Minibinder mutations against a DUF2513 domain-containing protein

A tryptophan, set between a histidine and a serine on a β-strand, marks this site on the DUF2513 domain-containing protein from Halomonadaceae. The binder is a 67-residue minibinder. All structures and binding changes here come from computer prediction, with no laboratory measurement.

Target sequence: MLDPAYLKSLLTLINDKHYTGMHAADLADELAPESEAPIEFTEAGHKFKYHMDEARQAGLIRQRDKPSADGWGLFVSVDGHWSFTCVALVLTPVGGEFLEELNKPKGIERLKNGLRSVGAAAGTEALKFGVAEVLKAATSGSV

Starting binder: SLPFRRRYRKVVLINENGEEVWFYIDRKGYLYQVPKDAETPDPASAVYPLEEAQEKYPNYQIYHVPQ

Modelled complex:
Amino acid sequence: MLDPAYLKSLLTLINDKHYTGMHAADLADELAPESEAPIEFTEAGHKFKYHMDEARQAGLIRQRDKPSADGWGLFVSVDGHWSFTCVALVLTPVGGEFLEELNKPKGIERLKNGLRSVGAAAGTEALKFGVAEVLKAATSGSV
Amino acid sequence: SLPFRRRYRKVVLINENGEEVWFYIDRKGYLYQVPKDAETPDPASAVYPLEEAQEKYPNYQIYHVPQ
């Protein structure tokens, strides 16, 4: 299940490196700190992958140097092991605007409400529609 | 500092004919070509970004070697 506070933390960490780009391995060190097991065999690692996949699919993040690439820097080999790649990540303009809204006092609550209002009807695109609802309300409510 | 096994993972690229090319991969996705029995990457090893290695070795699948 999507964790809005986790997503906000993820986007914040990427935004902190907006000009140089953020590497997925460094994000994983912060968001899925490792135990003795490799990251791909931990619940924390899969929570990380889930939110990165969702953020990419919703158009919130992109590769700095290959904006149209589909991935965010994870290669999964045929045996299910992970390797991070050498891509630099940045927020998209939509991702940056969305993070600004999440930083407002009721930002997380507005996202939760947007996700609930589009819920089952949106299926696998729930975050994308929830982001659109948050941004639509911001422009309508202006200031 | 991270131990060696967290800084590098050993991988092998294998094609349909069973031909193998062996590497260590670092955390940033750079491959260091090594002999199969190598215990460490050599600083003088050939270095490829993963994407370049996939272009150089088309039709190979990538497997991680258990540590």

Each mutant is made from, and compared with, the best design so far, called the working design. Mutations are always in the binder. The starting binder has no reliably modelled position on the target.

The first mutant pairs R to L at position 9, in the first strand, with R to D at position 27, in a loop. Predicted affinity decreases. Both mutations remove positive charge, but neither design docks convincingly, so contacts cannot explain the result.

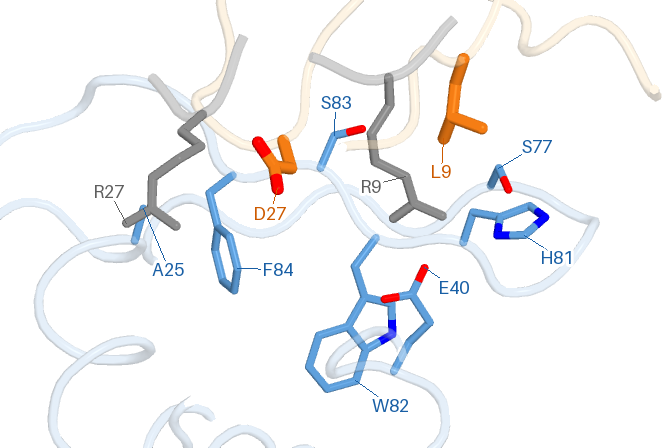
R to L at position 9 and R to D at position 27 near target A25, E40 and W82, with old side chains gray, new ones orange and target residues blue. In every panel, a dashed line is a polar contact in that particular model; the text follows the consensus of the predictions, so the two can differ.

K to M at position 28, in the same loop, leaves predicted binding about the same. Trading the charge for a flexible nonpolar chain does not settle the binder on the target.

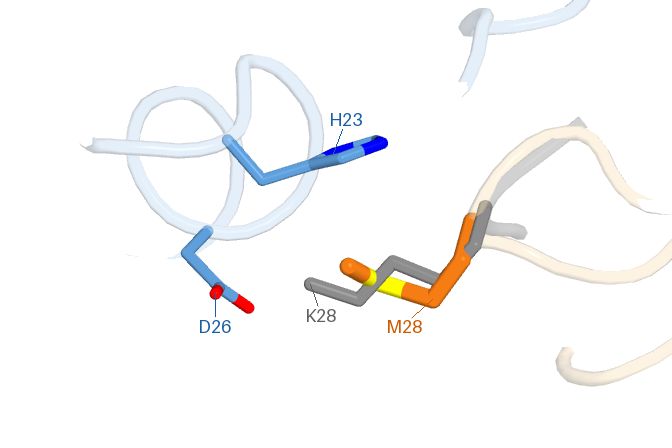
K to M at position 28, with target H23 and D26.

D to V at position 26, in the second strand, is predicted to impair binding. The docking stays uncertain and offers no explanation.

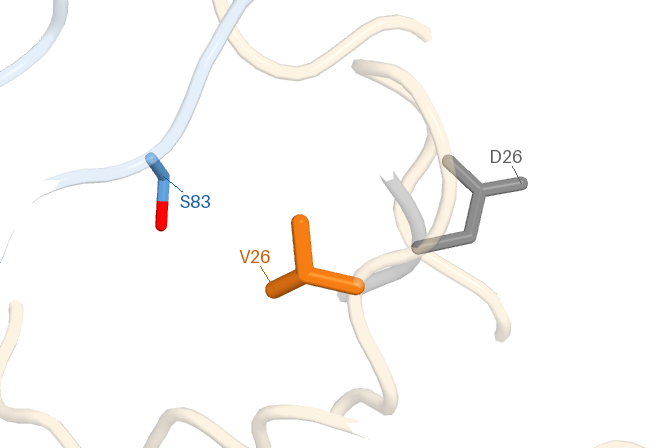
D to V at position 26, with target S83.

D to N at position 26, combined with E to F at position 51 in the helix, scores below the working design. Both remove an acid, but no dependable contacts emerge to separate their effects.

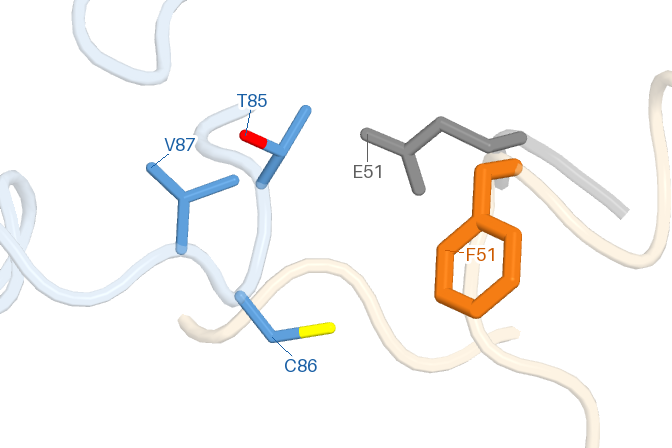
E to F at position 51, with target T85, C86 and V87.

K to Y at position 28 is predicted to boost binding greatly, and this mutant becomes the working design. A well-defined complex appears. The tyrosine lies against target H23, A25 and D26 and hydrogen-bonds to D26, while its backbone bonds to target H23 and C86. Since methionine made no clear difference, the gain probably comes from a ring with a polar tip more than from losing the lysine.

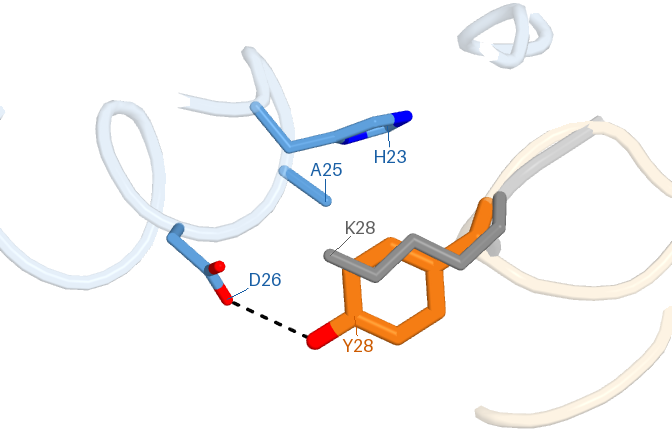
K to Y at position 28, with target H23, A25 and D26.

With L to T at position 50, in the helix, predicted affinity decreases. Leucine rests on target F75, whereas the shorter, more polar threonine meets target T85 instead. Binder H64 gains contact with target S77 but loses its backbone bond to D79, and binder R6 stops packing against target E34. The F75 ring seems to prefer a larger nonpolar partner.

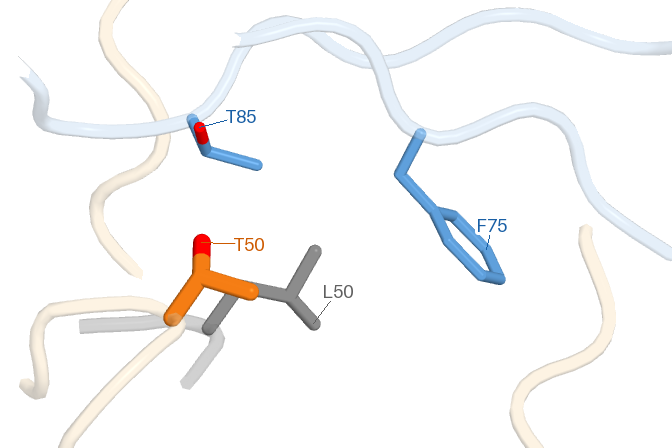
L to T at position 50, with target F75 and T85.

Q to Y at position 54, a turn along the helix, is predicted to diminish binding. Glutamine only grazes target F75 and tyrosine packs against it, so the contacts do not account for the loss.

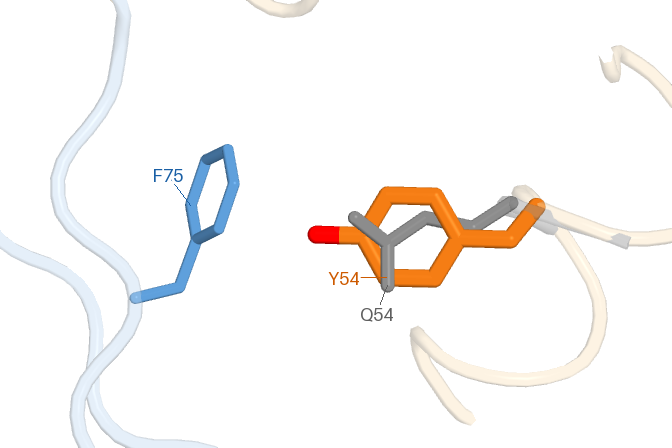
Q to Y at position 54, with target F75.

The mutant with I to K at position 62, in the fourth strand, scores below the working design. Isoleucine covers target F75 and pairs its backbone with target V78. Lysine does neither, merely brushing V78 and D79. Binder E51 and Y60 find new packing, but E51 loses its salt bridge to target K66, and binder P49 and Y63 leave target C86 and V78. A charge beside F75 probably unsettles the strand pairing.

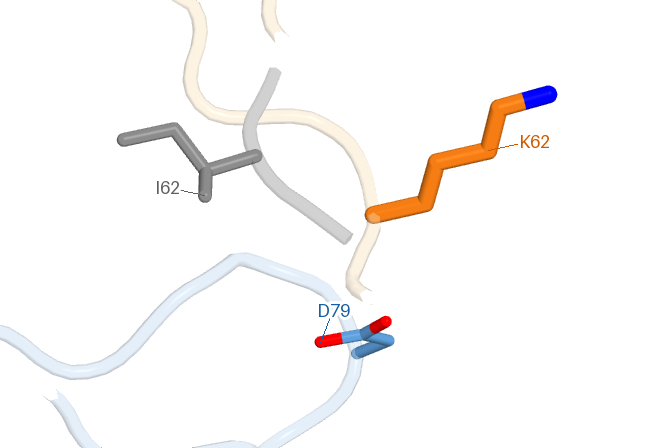
I to K at position 62, with target D79 and the old binder laid onto the new pose.

Together, V to Y at position 11 and P to K at position 49 are predicted to improve binding, and both are carried forward. In the first strand, valine made no lasting contact, while tyrosine reaches target S77 and S83 and hydrogen-bonds to S83 and the W82 backbone. Binder H64 gives up its hydrogen bonds to those serines. Loop position 49 touches target C86 as either residue. The contacts point to the tyrosine, though neither mutation is tested alone.

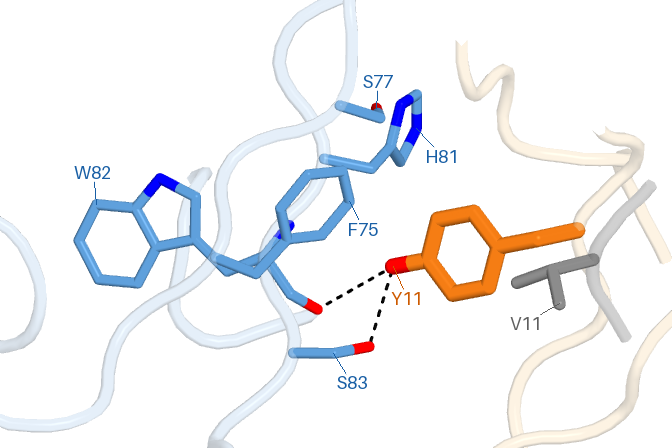
V to Y at position 11, with target F75, S77, W82 and S83.

Predicted affinity increases with E to P at position 16 plus I to W at position 62, and both join the working design. Loop position 16 has no regular target contact before or after. Tryptophan keeps the packing on target F75 and the backbone pairing with V78. Its broad ring may cover F75 better, or proline may stiffen the loop; the pair leaves this open.

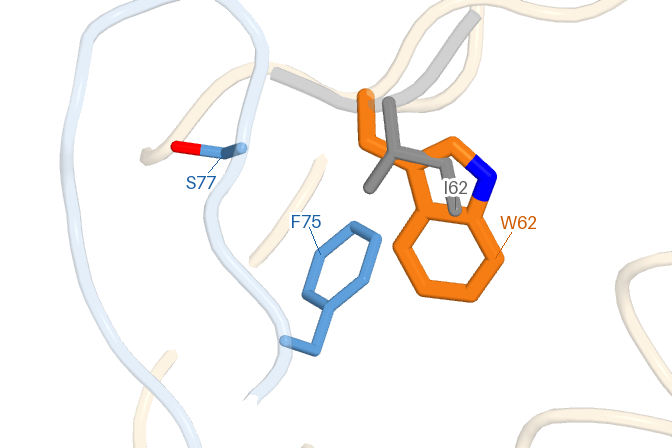
I to W at position 62, with target F75 and S77.

I to L at position 25, in the second strand, is predicted to impair binding severely. Both isomers touch target S83, but with leucine, binder Y11 no longer packs against target S77 and S83. Isoleucine's β-branched shape, well suited to strands, may hold that tyrosine in place.

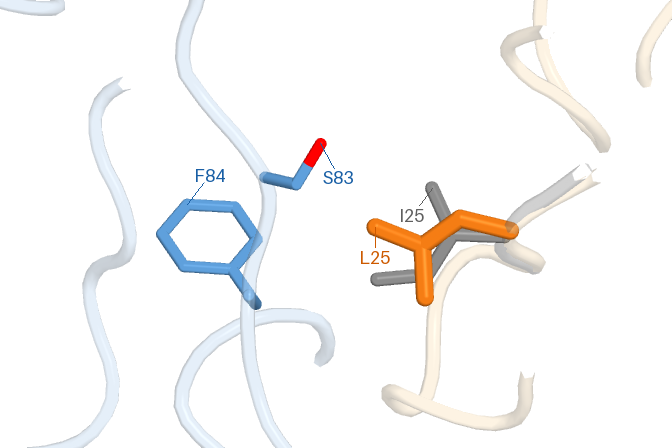
I to L at position 25, with target S83 and F84.

The mutant combining R to E at position 9 with L to A at position 50 scores far below the working design. Arginine formed a salt bridge with target E40 and a hydrogen bond to the W82 backbone, and leucine lay against target F75 and T85. The model can no longer place the binder reliably. Charge repulsion from E40 and lost nonpolar bulk are both plausible causes.

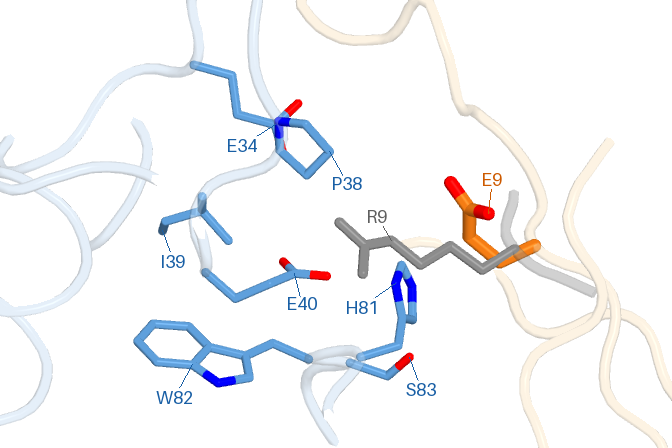
R to E at position 9, with target E34, E40 and W82.

W to Y at position 22, in the second strand, is predicted to boost binding and is kept. Neither ring makes sustained contact with the target, but binder Y11 now also packs against target F75. The effect is probably indirect, perhaps a small adjustment of the binder's sheet.

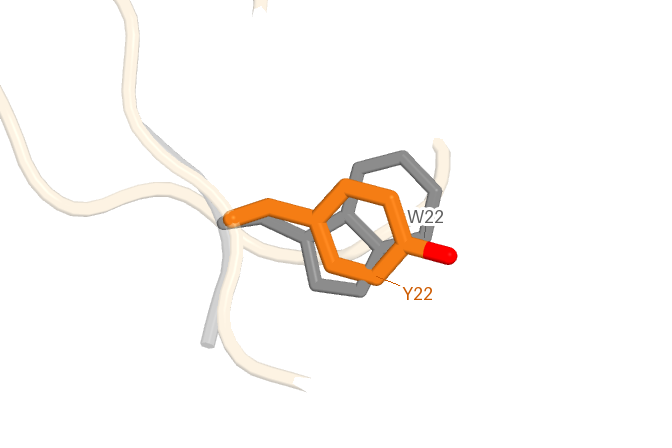
W to Y at position 22, with no target residue close enough to draw.

H to Y at position 64, in the fourth strand, makes no appreciable difference to predicted affinity, so histidine stays. Either ring sits against target H81, and the bond to target D79 comes from the backbone, which both residues supply.

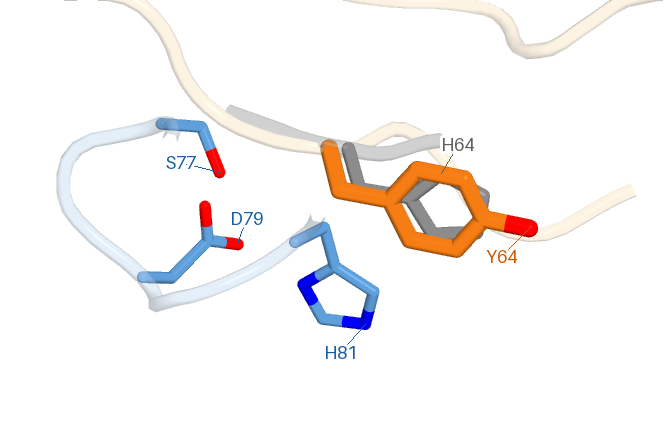
H to Y at position 64, with target S77, D79 and H81.

R to T at position 9 with G to N at position 29 is predicted to diminish binding sharply. The docking becomes uncertain. Threonine lacks the charge and reach that arginine offered target E40. Glycine, in the third strand, paired its backbone with target F84, and a side chain might crowd that approach. Either mutation could be responsible.

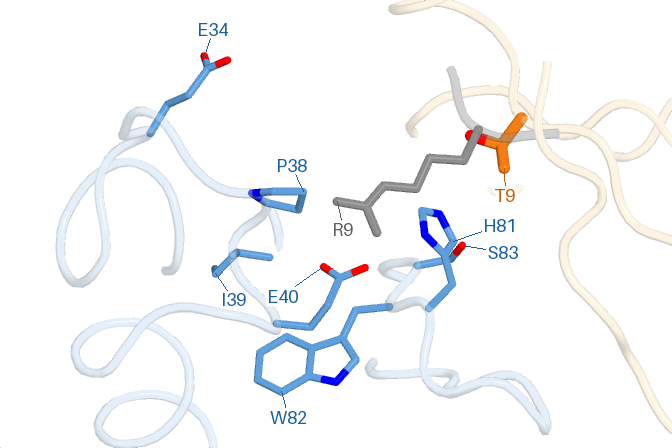
R to T at position 9, with target E34, E40 and W82.

With I to Q at position 25 and W to I at position 62, predicted affinity decreases steeply. Glutamine hydrogen-bonds to target S83 where isoleucine packed, and position 62 keeps its contacts with target F75 and V78. Binder Y11 loses its packing on target F75 and S77 and its hydrogen bond to S83. The echo of the leucine mutant suggests position 25 is the main cause, though losing tryptophan may contribute.

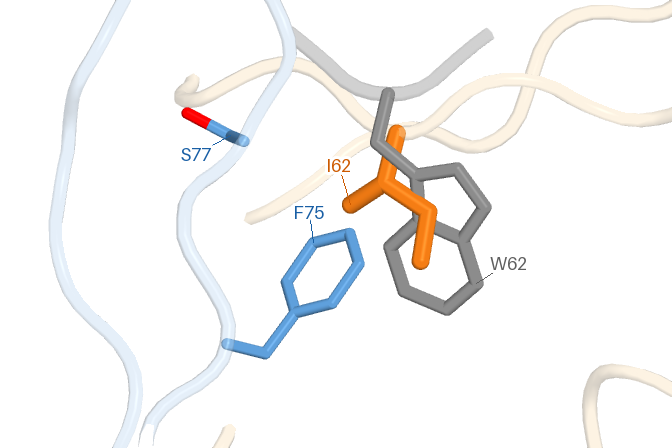
W to I at position 62, with target F75 and S77.

The best design overall is the mutant made by W to Y at position 22, which scores far above the start and has a confidently predicted interface. It carries Y11, P16, Y22, Y28, K49 and W62.

Final binder: SLPFRRRYRKYVLINPNGEEVYFYIDRYGYLYQVPKDAETPDPASAVYKLEEAQEKYPNYQWYHVPQ

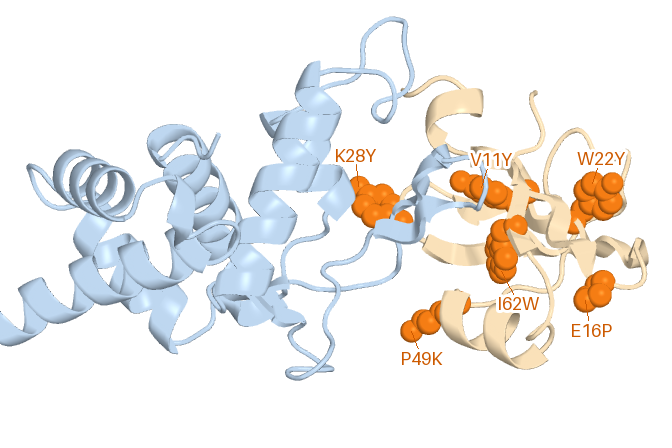
The whole final complex, with the target pale blue, the binder pale orange and side chains that differ from the start as orange spheres.

The predictions favor a binder that pairs its backbone with the target's strands, through binder G29 at target F84 and binder position 62 at target V78. They favor tyrosine at position 28 against target H23, A25 and D26. They also favor tyrosine at position 11 across target F75, S77 and S83, apparently supported by isoleucine at 25 and helped indirectly by tyrosine at 22. Target F75 suits sizeable nonpolar partners, leucine at 50 and tryptophan or isoleucine at 62, while position 64 accepts histidine or tyrosine.

Around this core, the modelled interface matches charges: binder R6 with target E34, R9 with target E40, R27 with target D26 and D29, and E51 with target K66. The predictions argue against lysine at 62, a small residue at 50, tyrosine at 54 and even a conservative replacement of I25. Binder R9 and G29 are also best kept, although they were changed only in paired mutations.